# Nanobody variants against an Actinomycetes pentapeptide repeat protein

Target, a pentapeptide repeat protein from Actinomycetes (possibly a single domain): MTARNRLIALRNHATVTAEDFSGQDLTSIRTHTRFDRCTFAGADLRQATLDRCSFKMCDLSGANLRGASLRGVSLAGCDLRGADLRDTDLTGAHLGRVNTGIPPHGLTDVTGAMFDEAVLRDVRAEDVVGWPF

Starting nanobody, numbered sequentially along the chain: QVQLAETGGGLVQPGGARTLSCAASESDFSKYNMGWYRQAPGKPRELVAEIKAGGYILYGDSLKGRFTISRDNAANTVNLQMNNLAPEDTALYYCNALRYTEDGILHYWGQGTQVTVSS

The predicted pose of the binder on its target:
């Protein structure tokens, strides 16, 4: 079963833990899922609808999120280094930290991420590594 | 439980090259994100390069294309080719391994290998 089909089969608000979606074609997917310690490294999430999803301690490095809807998303403690967030709607997104007791993990890192034309209204980005705004 | 052993450090003349190697004691090596970090005296540890389990590669901002990371999953090794070395590259270079699991994020560090570029 493909990674896309696994996600489509989930009930809304399902929790997915430690799953590997790296490099997968997840373009235009619509989901309302809580991801915990999942990897999306290099995954293609263009035009996805991920509103109000929760990503806790996930690896999204190099993920292509261009044009995705991320309204009210939680990206707590996530690796977003080199991610493509151009043309996203991040209205109300929370890019907070997770207190692990051990630095540096638990901080969201957006170093090298691209934000051209992203909507950043009401974004909470305290203690985010590499925050350009 | 992953043990990481760095080799290849030493004294290098400015403009020189060096390859660092990190050997891992792990049968699931291909599932780990592998990386090189460095720390100069009095400075925070910084990313040099990371190669993800899925093949995506990140480089630190200050390297200007001089360093190349690669991995050999059959040999359980990750290598860092460093070219055109300068005194600012003098640091203790650490290998790390990171894997996301249902029990937590597994994160291991080597003891480091010193690279010293003569001034």
């Amino acid at each position: 079963m493909t990674a896309r089909n696994r996600l489509i089969a989930l009930r809304n608000h399902a929790t997915v833990t430690a799953e590997d979606f790296s490099g997968q074609d997840l373009t235009s997917i619509r989901t309302h899922t809580r991801f915990d310690r999942c990897t999306f490294a290099g995954a293609d999430l263009r035009q996805a609808t991920l509103d109000r999803c929760s990503f806790k301690m996930c690896d999204l490095s190099g993920a292509n999120l261009r044009g995705a809807s991320l309204r009210g998303v939680s990206l707590a403690g996530c690796d977003l280094r080199g991610a493509d967030l151009r043309d996203t709607d991040l209205t109300g997104a929370h890019l907070g930290r997770v207190n692990t007791g051990i630095p540096p993990h638990g901080l969201t890192d957006v170093t090298g991420a691209m934000f051209d034309e992203a909507v950043l209204r009401d974004v909470r980005a305290e203690d985010v590594v590499g925050w350009p705004f | 439980q992953v043990q990481l052993a760095e080799t290849g450090g030493g004294l290098v003349q400015p403009g020189g090259a060096r390859t660092l190697s990190c050997a891992a004691s792990e049968s699931d090596f291909s599932k780990y994100n592998m990386g090189w970090y460095r720390q100069a005296p009095g400075k925070p540890r910084e990313l040099v390069a990371e190669i993800k389990a899925g093949g995506y590669i990140l480089y630190g901002d200050s390297l200007k294309g001089r360093f190349t990371i690669s991995r050999d999953n059959a040999a359980n090794t990750v290598n860092l080719q460093m070219n055109n070395l300068a005194p600012e590259d003098t640091a203790l270079y650490y290998c790390n391994a990171l894997r996301y699991t249902e029990d937590g994020i597994l994160h291991y560090w080597g003891q480091g290998t010193q690279v010293t570029v003569s001034s």

All structures and effects reported here come from a computational model, and none is measured.

## 1. Leu98 to Tyr

The first variant changes Leu98 to Tyr in the binder's CDR3, where the leucine makes no steady contact with the target. By the model, it is more likely to bind than the starting design, and it becomes the parent sequence.

Tyr98 only grazes target Asp79 and Arg81, but the pose shifts. Binder Tyr100 gains contact with target Met57, and binder Ile105 with target His105, while binder Thr101 and Glu102 lose their backbone hydrogen bonds to target Arg37. The benefit probably comes from this reseating of CDR3 more than from the new ring's own contacts.

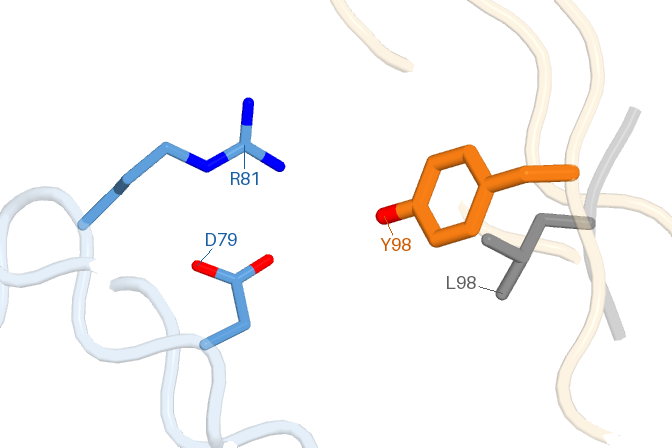
Leu98 to Tyr beside target Asp79 and Arg81, with the old side chain in gray, the new one in orange and target residues in blue. The close-ups each come from a single predicted structure, whose polar contacts are dashed; the text goes by what most predictions agree on, which may be fewer bonds.

## 2. Glu102 to Ala

Binder Glu102, in CDR3, lightly brushes target Arg37 and Met57 and is changed to Ala. The model rates this variant much less likely to bind, so the parent sequence stands.

No reliable pose emerges. Such faint contacts do not explain so large an effect, although the glutamate may offer a general attraction to Arg37 or help shape the loop.

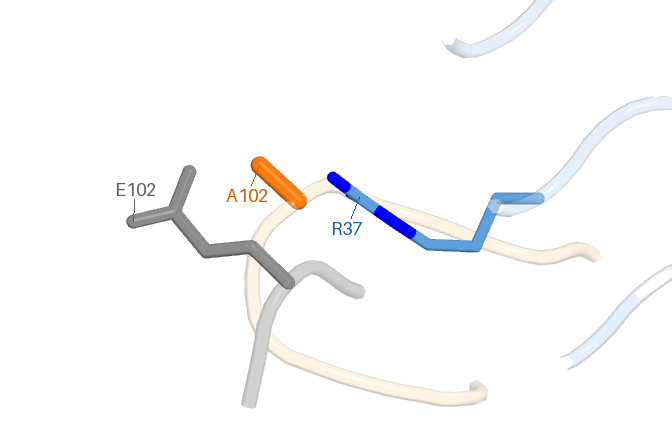
Glu102 to Ala, shown with target Arg37.

## 3. Leu58 to Trp

In CDR2, binder Leu58 rests against target Arg81. With Trp in its place, predicted binding is far less likely, and the change is dropped.

The model cannot place this variant with confidence. Leucine can lie along the aliphatic part of an arginine side chain, and a rigid indole may be too bulky for the same space.

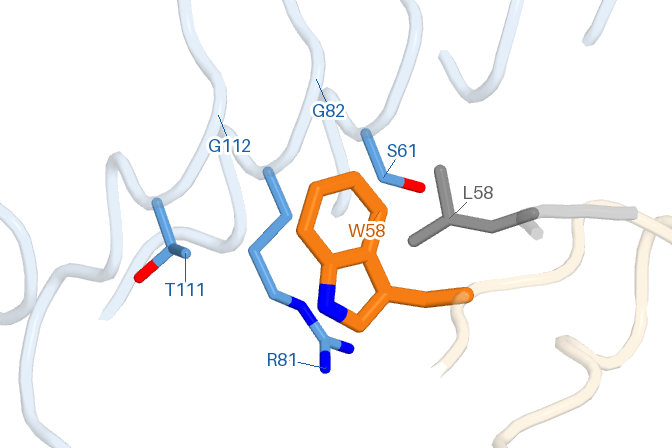
Leu58 to Trp, with target Ser61, Arg81, Gly82, Thr111 and Gly112.

## 4. Ile105 to Tyr

This variant changes binder Ile105, a CDR3 residue lying against target His105, to Tyr. It is less likely to bind, by the model, and Ile stays.

Tyr105 still meets the histidine, and binder Thr101 recovers its backbone hydrogen bond to target Arg37. However, binder Lys52 no longer packs closely with target Asp59. The larger side chain seems to alter how the nanobody sits, at a cost that reaches CDR2.

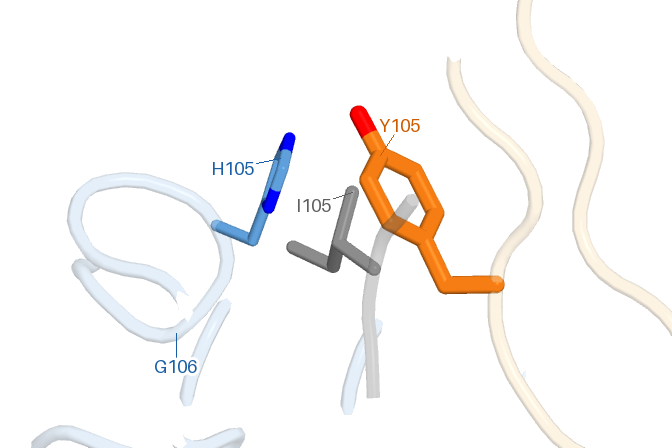
Ile105 to Tyr, next to target His105 and Gly106.

## 5. Leu58 to Ile

Binder Leu58, in contact with target Arg81, is changed to its isomer Ile. The modelled likelihood of binding falls steeply, and the parent sequence keeps Leu.

The complex has no dependable pose. Isoleucine matches leucine in size and hydrophobicity but branches closer to the backbone. Together with the Trp variant, this suggests that the site is selective for side-chain shape.

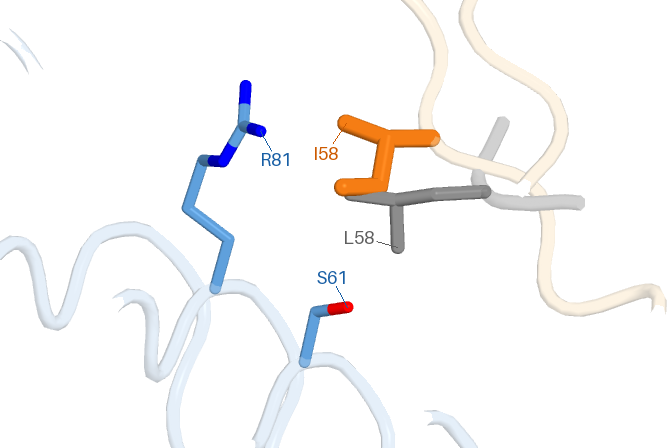
Leu58 to Ile, near target Ser61 and Arg81.

## 6. Tyr100 to Leu

Binder Tyr100, in CDR3, lies against target Arg37 and Met57, and here it becomes Leu. The variant is much less likely to bind in the model and is set aside.

Its placement on the target is uncertain. An aromatic face suits both the guanidinium group of arginine and the sulfur of methionine. Leucine is hydrophobic but has neither that face nor a hydroxyl, which may account for the loss.

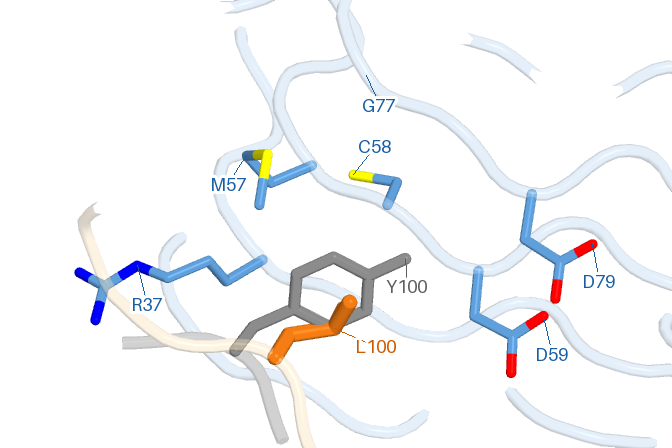
Tyr100 to Leu, with target residues including Arg37, Met57, Asp59 and Asp79.

## 7. Ile105 to Thr

Thr replaces binder Ile105, the CDR3 neighbor of target His105. By the model, binding becomes far less likely, and the parent sequence is unchanged.

The prediction does not settle on a trustworthy pose. Threonine keeps the β-branch but is smaller and polar. Its hydroxyl may be costly to bury against the histidine ring without a good hydrogen-bonding partner.

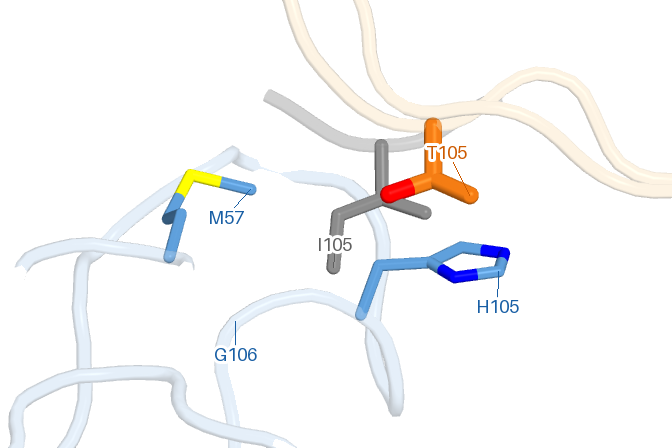
Ile105 to Thr, with target Met57, His105 and Gly106.

## 8. Tyr100 to Ser

Binder Tyr100, which contacts target Arg37 and Met57, is changed to Ser. This variant is predicted to be much less likely to bind and is not kept.

No well-defined complex results. Serine has a hydroxyl but lacks the ring and its reach, so it probably leaves both target side chains uncovered.

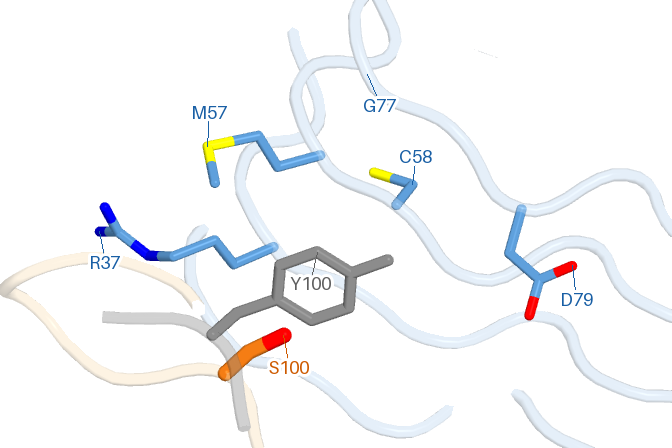
Tyr100 to Ser, with target Arg37, Met57, Cys58, Gly77 and Asp79.

## 9. Tyr100 to Asp

Asp takes the place of binder Tyr100 beside target Arg37 and Met57. The model finds binding far less likely than for the parent sequence, which retains Tyr.

The docking is again uncertain. A carboxylate could in principle pair with Arg37, but it offers Met57 little nonpolar surface and may be repelled by nearby target Asp79. Loss of the ring is the simplest explanation shared with the Leu and Ser variants.

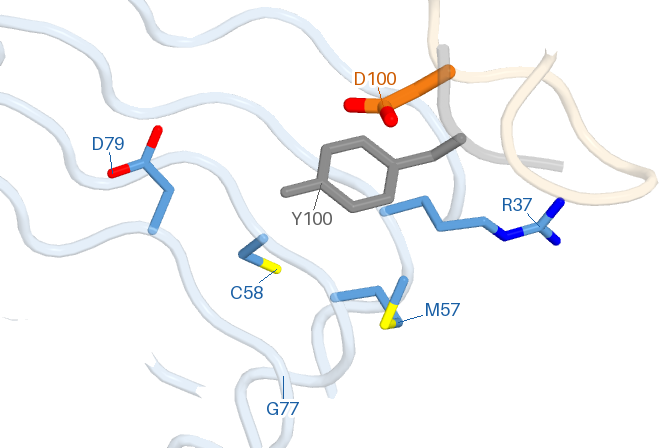
Tyr100 to Asp, with target Arg37, Met57, Cys58, Gly77 and Asp79.

## 10. Tyr56 to Trp

In CDR2, binder Tyr56 covers target Ala41, Gly42, Ser61 and Gly62. Changing it to Trp gives a variant that is less likely to bind, by the model, so Tyr remains.

Trp56 keeps the alanine and glycine contacts but loses Ser61. These small residues leave the target's backbone exposed, a good surface for a flat ring. The indole appears to fit it less completely than the phenol does.

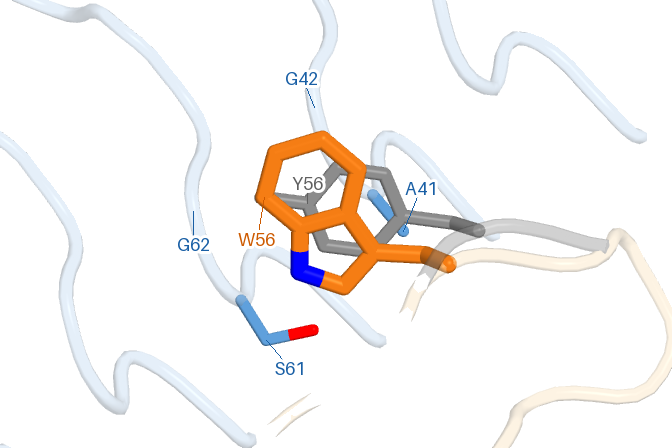
Tyr56 to Trp, over target Ala41, Gly42, Ser61 and Gly62.

## 11. Tyr56 to Ser

Binder Tyr56, on the same patch of target Ala41, Gly42, Ser61 and Gly62, is changed to Ser. Binding is much less likely according to the model, and the change is discarded.

The variant cannot be positioned reliably. Since Trp preserves most of the contacts at a smaller cost, a broad aromatic surface is probably what this patch needs most.

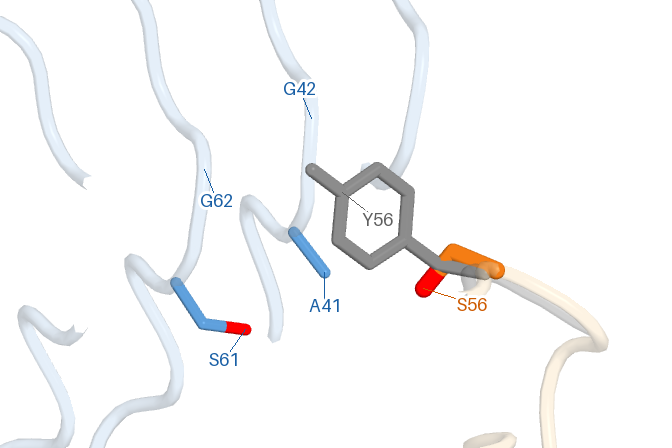
Tyr56 to Ser, overlaid on the parent sequence's pose, with target Ala41, Gly42, Ser61 and Gly62.

## 12. Ile105 to Val

Binder Ile105, against target His105, is shortened to Val. The model makes this variant more likely to bind, and it becomes the parent sequence, carrying Tyr98 and Val105.

Val105 touches target Ile102 as well as His105. The histidine also gains contact with binder Tyr98 and hydrogen bonds with binder Tyr100 and His107, while binder Lys52 loses a hydrogen bond to target Ser61. A smaller side chain plausibly lets CDR3 close around this target loop. Valine has nearly the shape of threonine, so their opposite outcomes suggest that the position must be nonpolar as well as compact.

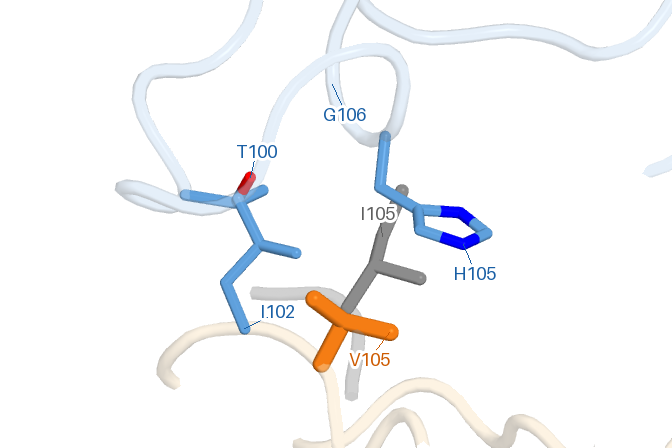
Ile105 to Val, with target Thr100, Ile102, His105 and Gly106.

## 13. His107 to Asp

Binder His107, in CDR3, lies against target His105 and hydrogen bonds to it. With Asp here, the nanobody is far more likely to bind, by the model, and the change joins Tyr98 and Val105 in the parent sequence.

Asp107 keeps both interactions with the histidine and also contacts target Ile102, while binder Val105 now reaches target Thr100. A carboxylate is a strong acceptor for an imidazole NH, and the shorter side chain may let the two loops draw closer.

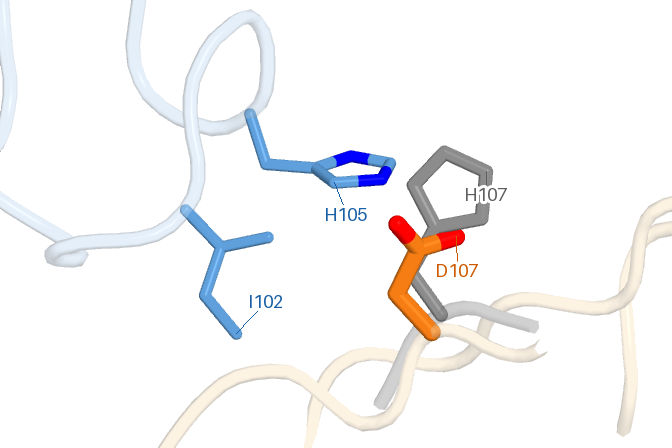
His107 to Asp, beside target Ile102 and His105.

## 14. Tyr100 to Arg

Binder Tyr100 now touches target Arg37, Met57 and His105 and hydrogen bonds to the histidine. It is changed to Arg. In the model this variant is much less likely to bind, and the parent sequence stands.

Arg100 retains only the Met57 contact, and binder Val105 loses touch with target Ile102. A positive charge near Arg37 may add a penalty, but the common factor in every substitution at this position is the missing tyrosine ring.

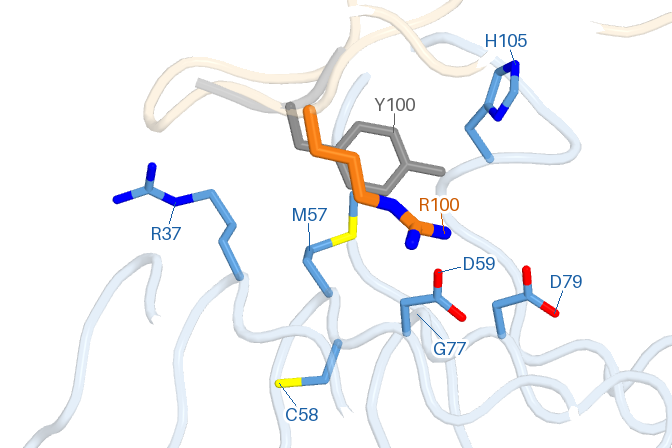
Tyr100 to Arg, with target residues including Arg37, Met57, Asp59, Asp79 and His105.

## 15. Thr101 to Ser

Binder Thr101, in CDR3, makes only glancing contact with target Arg37 and is changed to Ser. By the model, the variant is about as likely to bind as the parent sequence, which keeps Thr.

Ser101 skims Arg37 in the same way, suggesting that the threonine's methyl group contributes little.

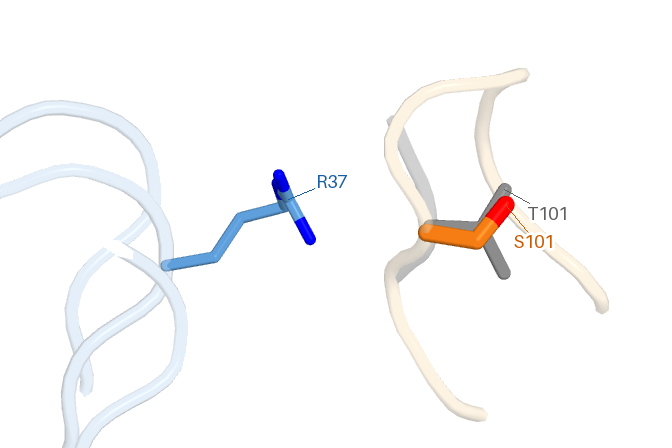
Thr101 to Ser, shown with target Arg37.

## Best design and what the target favors

The best design combines Leu98 to Tyr, Ile105 to Val and His107 to Asp. The model places it confidently and rates it far more likely to bind than the starting nanobody.

Its sequence is: QVQLAETGGGLVQPGGARTLSCAASESDFSKYNMGWYRQAPGKPRELVAEIKAGGYILYGDSLKGRFTISRDNAANTVNLQMNNLAPEDTALYYCNAYRYTEDGVLDYWGQGTQVTVSS

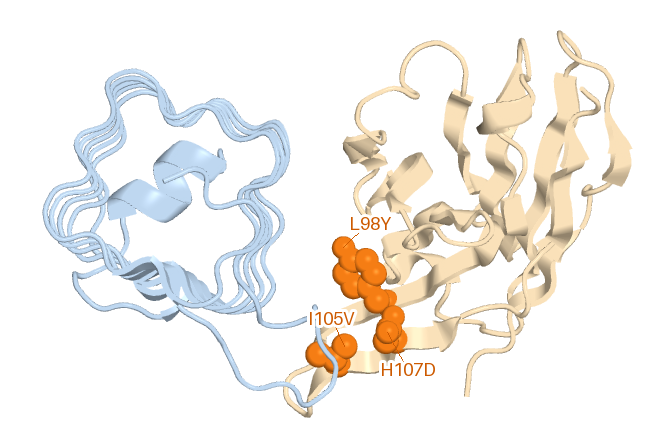
The whole final complex, with the target in pale blue, the binder in pale orange and side chains that differ from the start as orange spheres.

The predictions favor a CDR3 that gathers around target His105 and its neighbors Thr100 and Ile102. This calls for a compact nonpolar residue at binder position 105 (Val), a short hydrogen-bond acceptor at 107 (Asp), and Tyr at 98, which ends up against the histidine. Binder Tyr100 links this site to target Arg37 and Met57, and none of the replacements tried serves in its place.

In CDR2, the model prefers Tyr56 over the target's Ala41, Gly42, Ser61 and Gly62, and Leu58 against target Ser61 and Arg81. Binder Glu50 forms a salt bridge with target Arg81, and binder Lys52 pairs with target Asp59 and Asp79. Each also lies near a like charge, and neither is varied, so their importance is inferred from the structure alone.

The predictions disfavor losing the ring at binder position 56 or 100, Trp at 56, Trp or Ile at 58, and a bulky or polar residue at 105. They also favor keeping binder Glu102 over Ala despite its faint contacts, whereas position 101 accepts either Thr or Ser.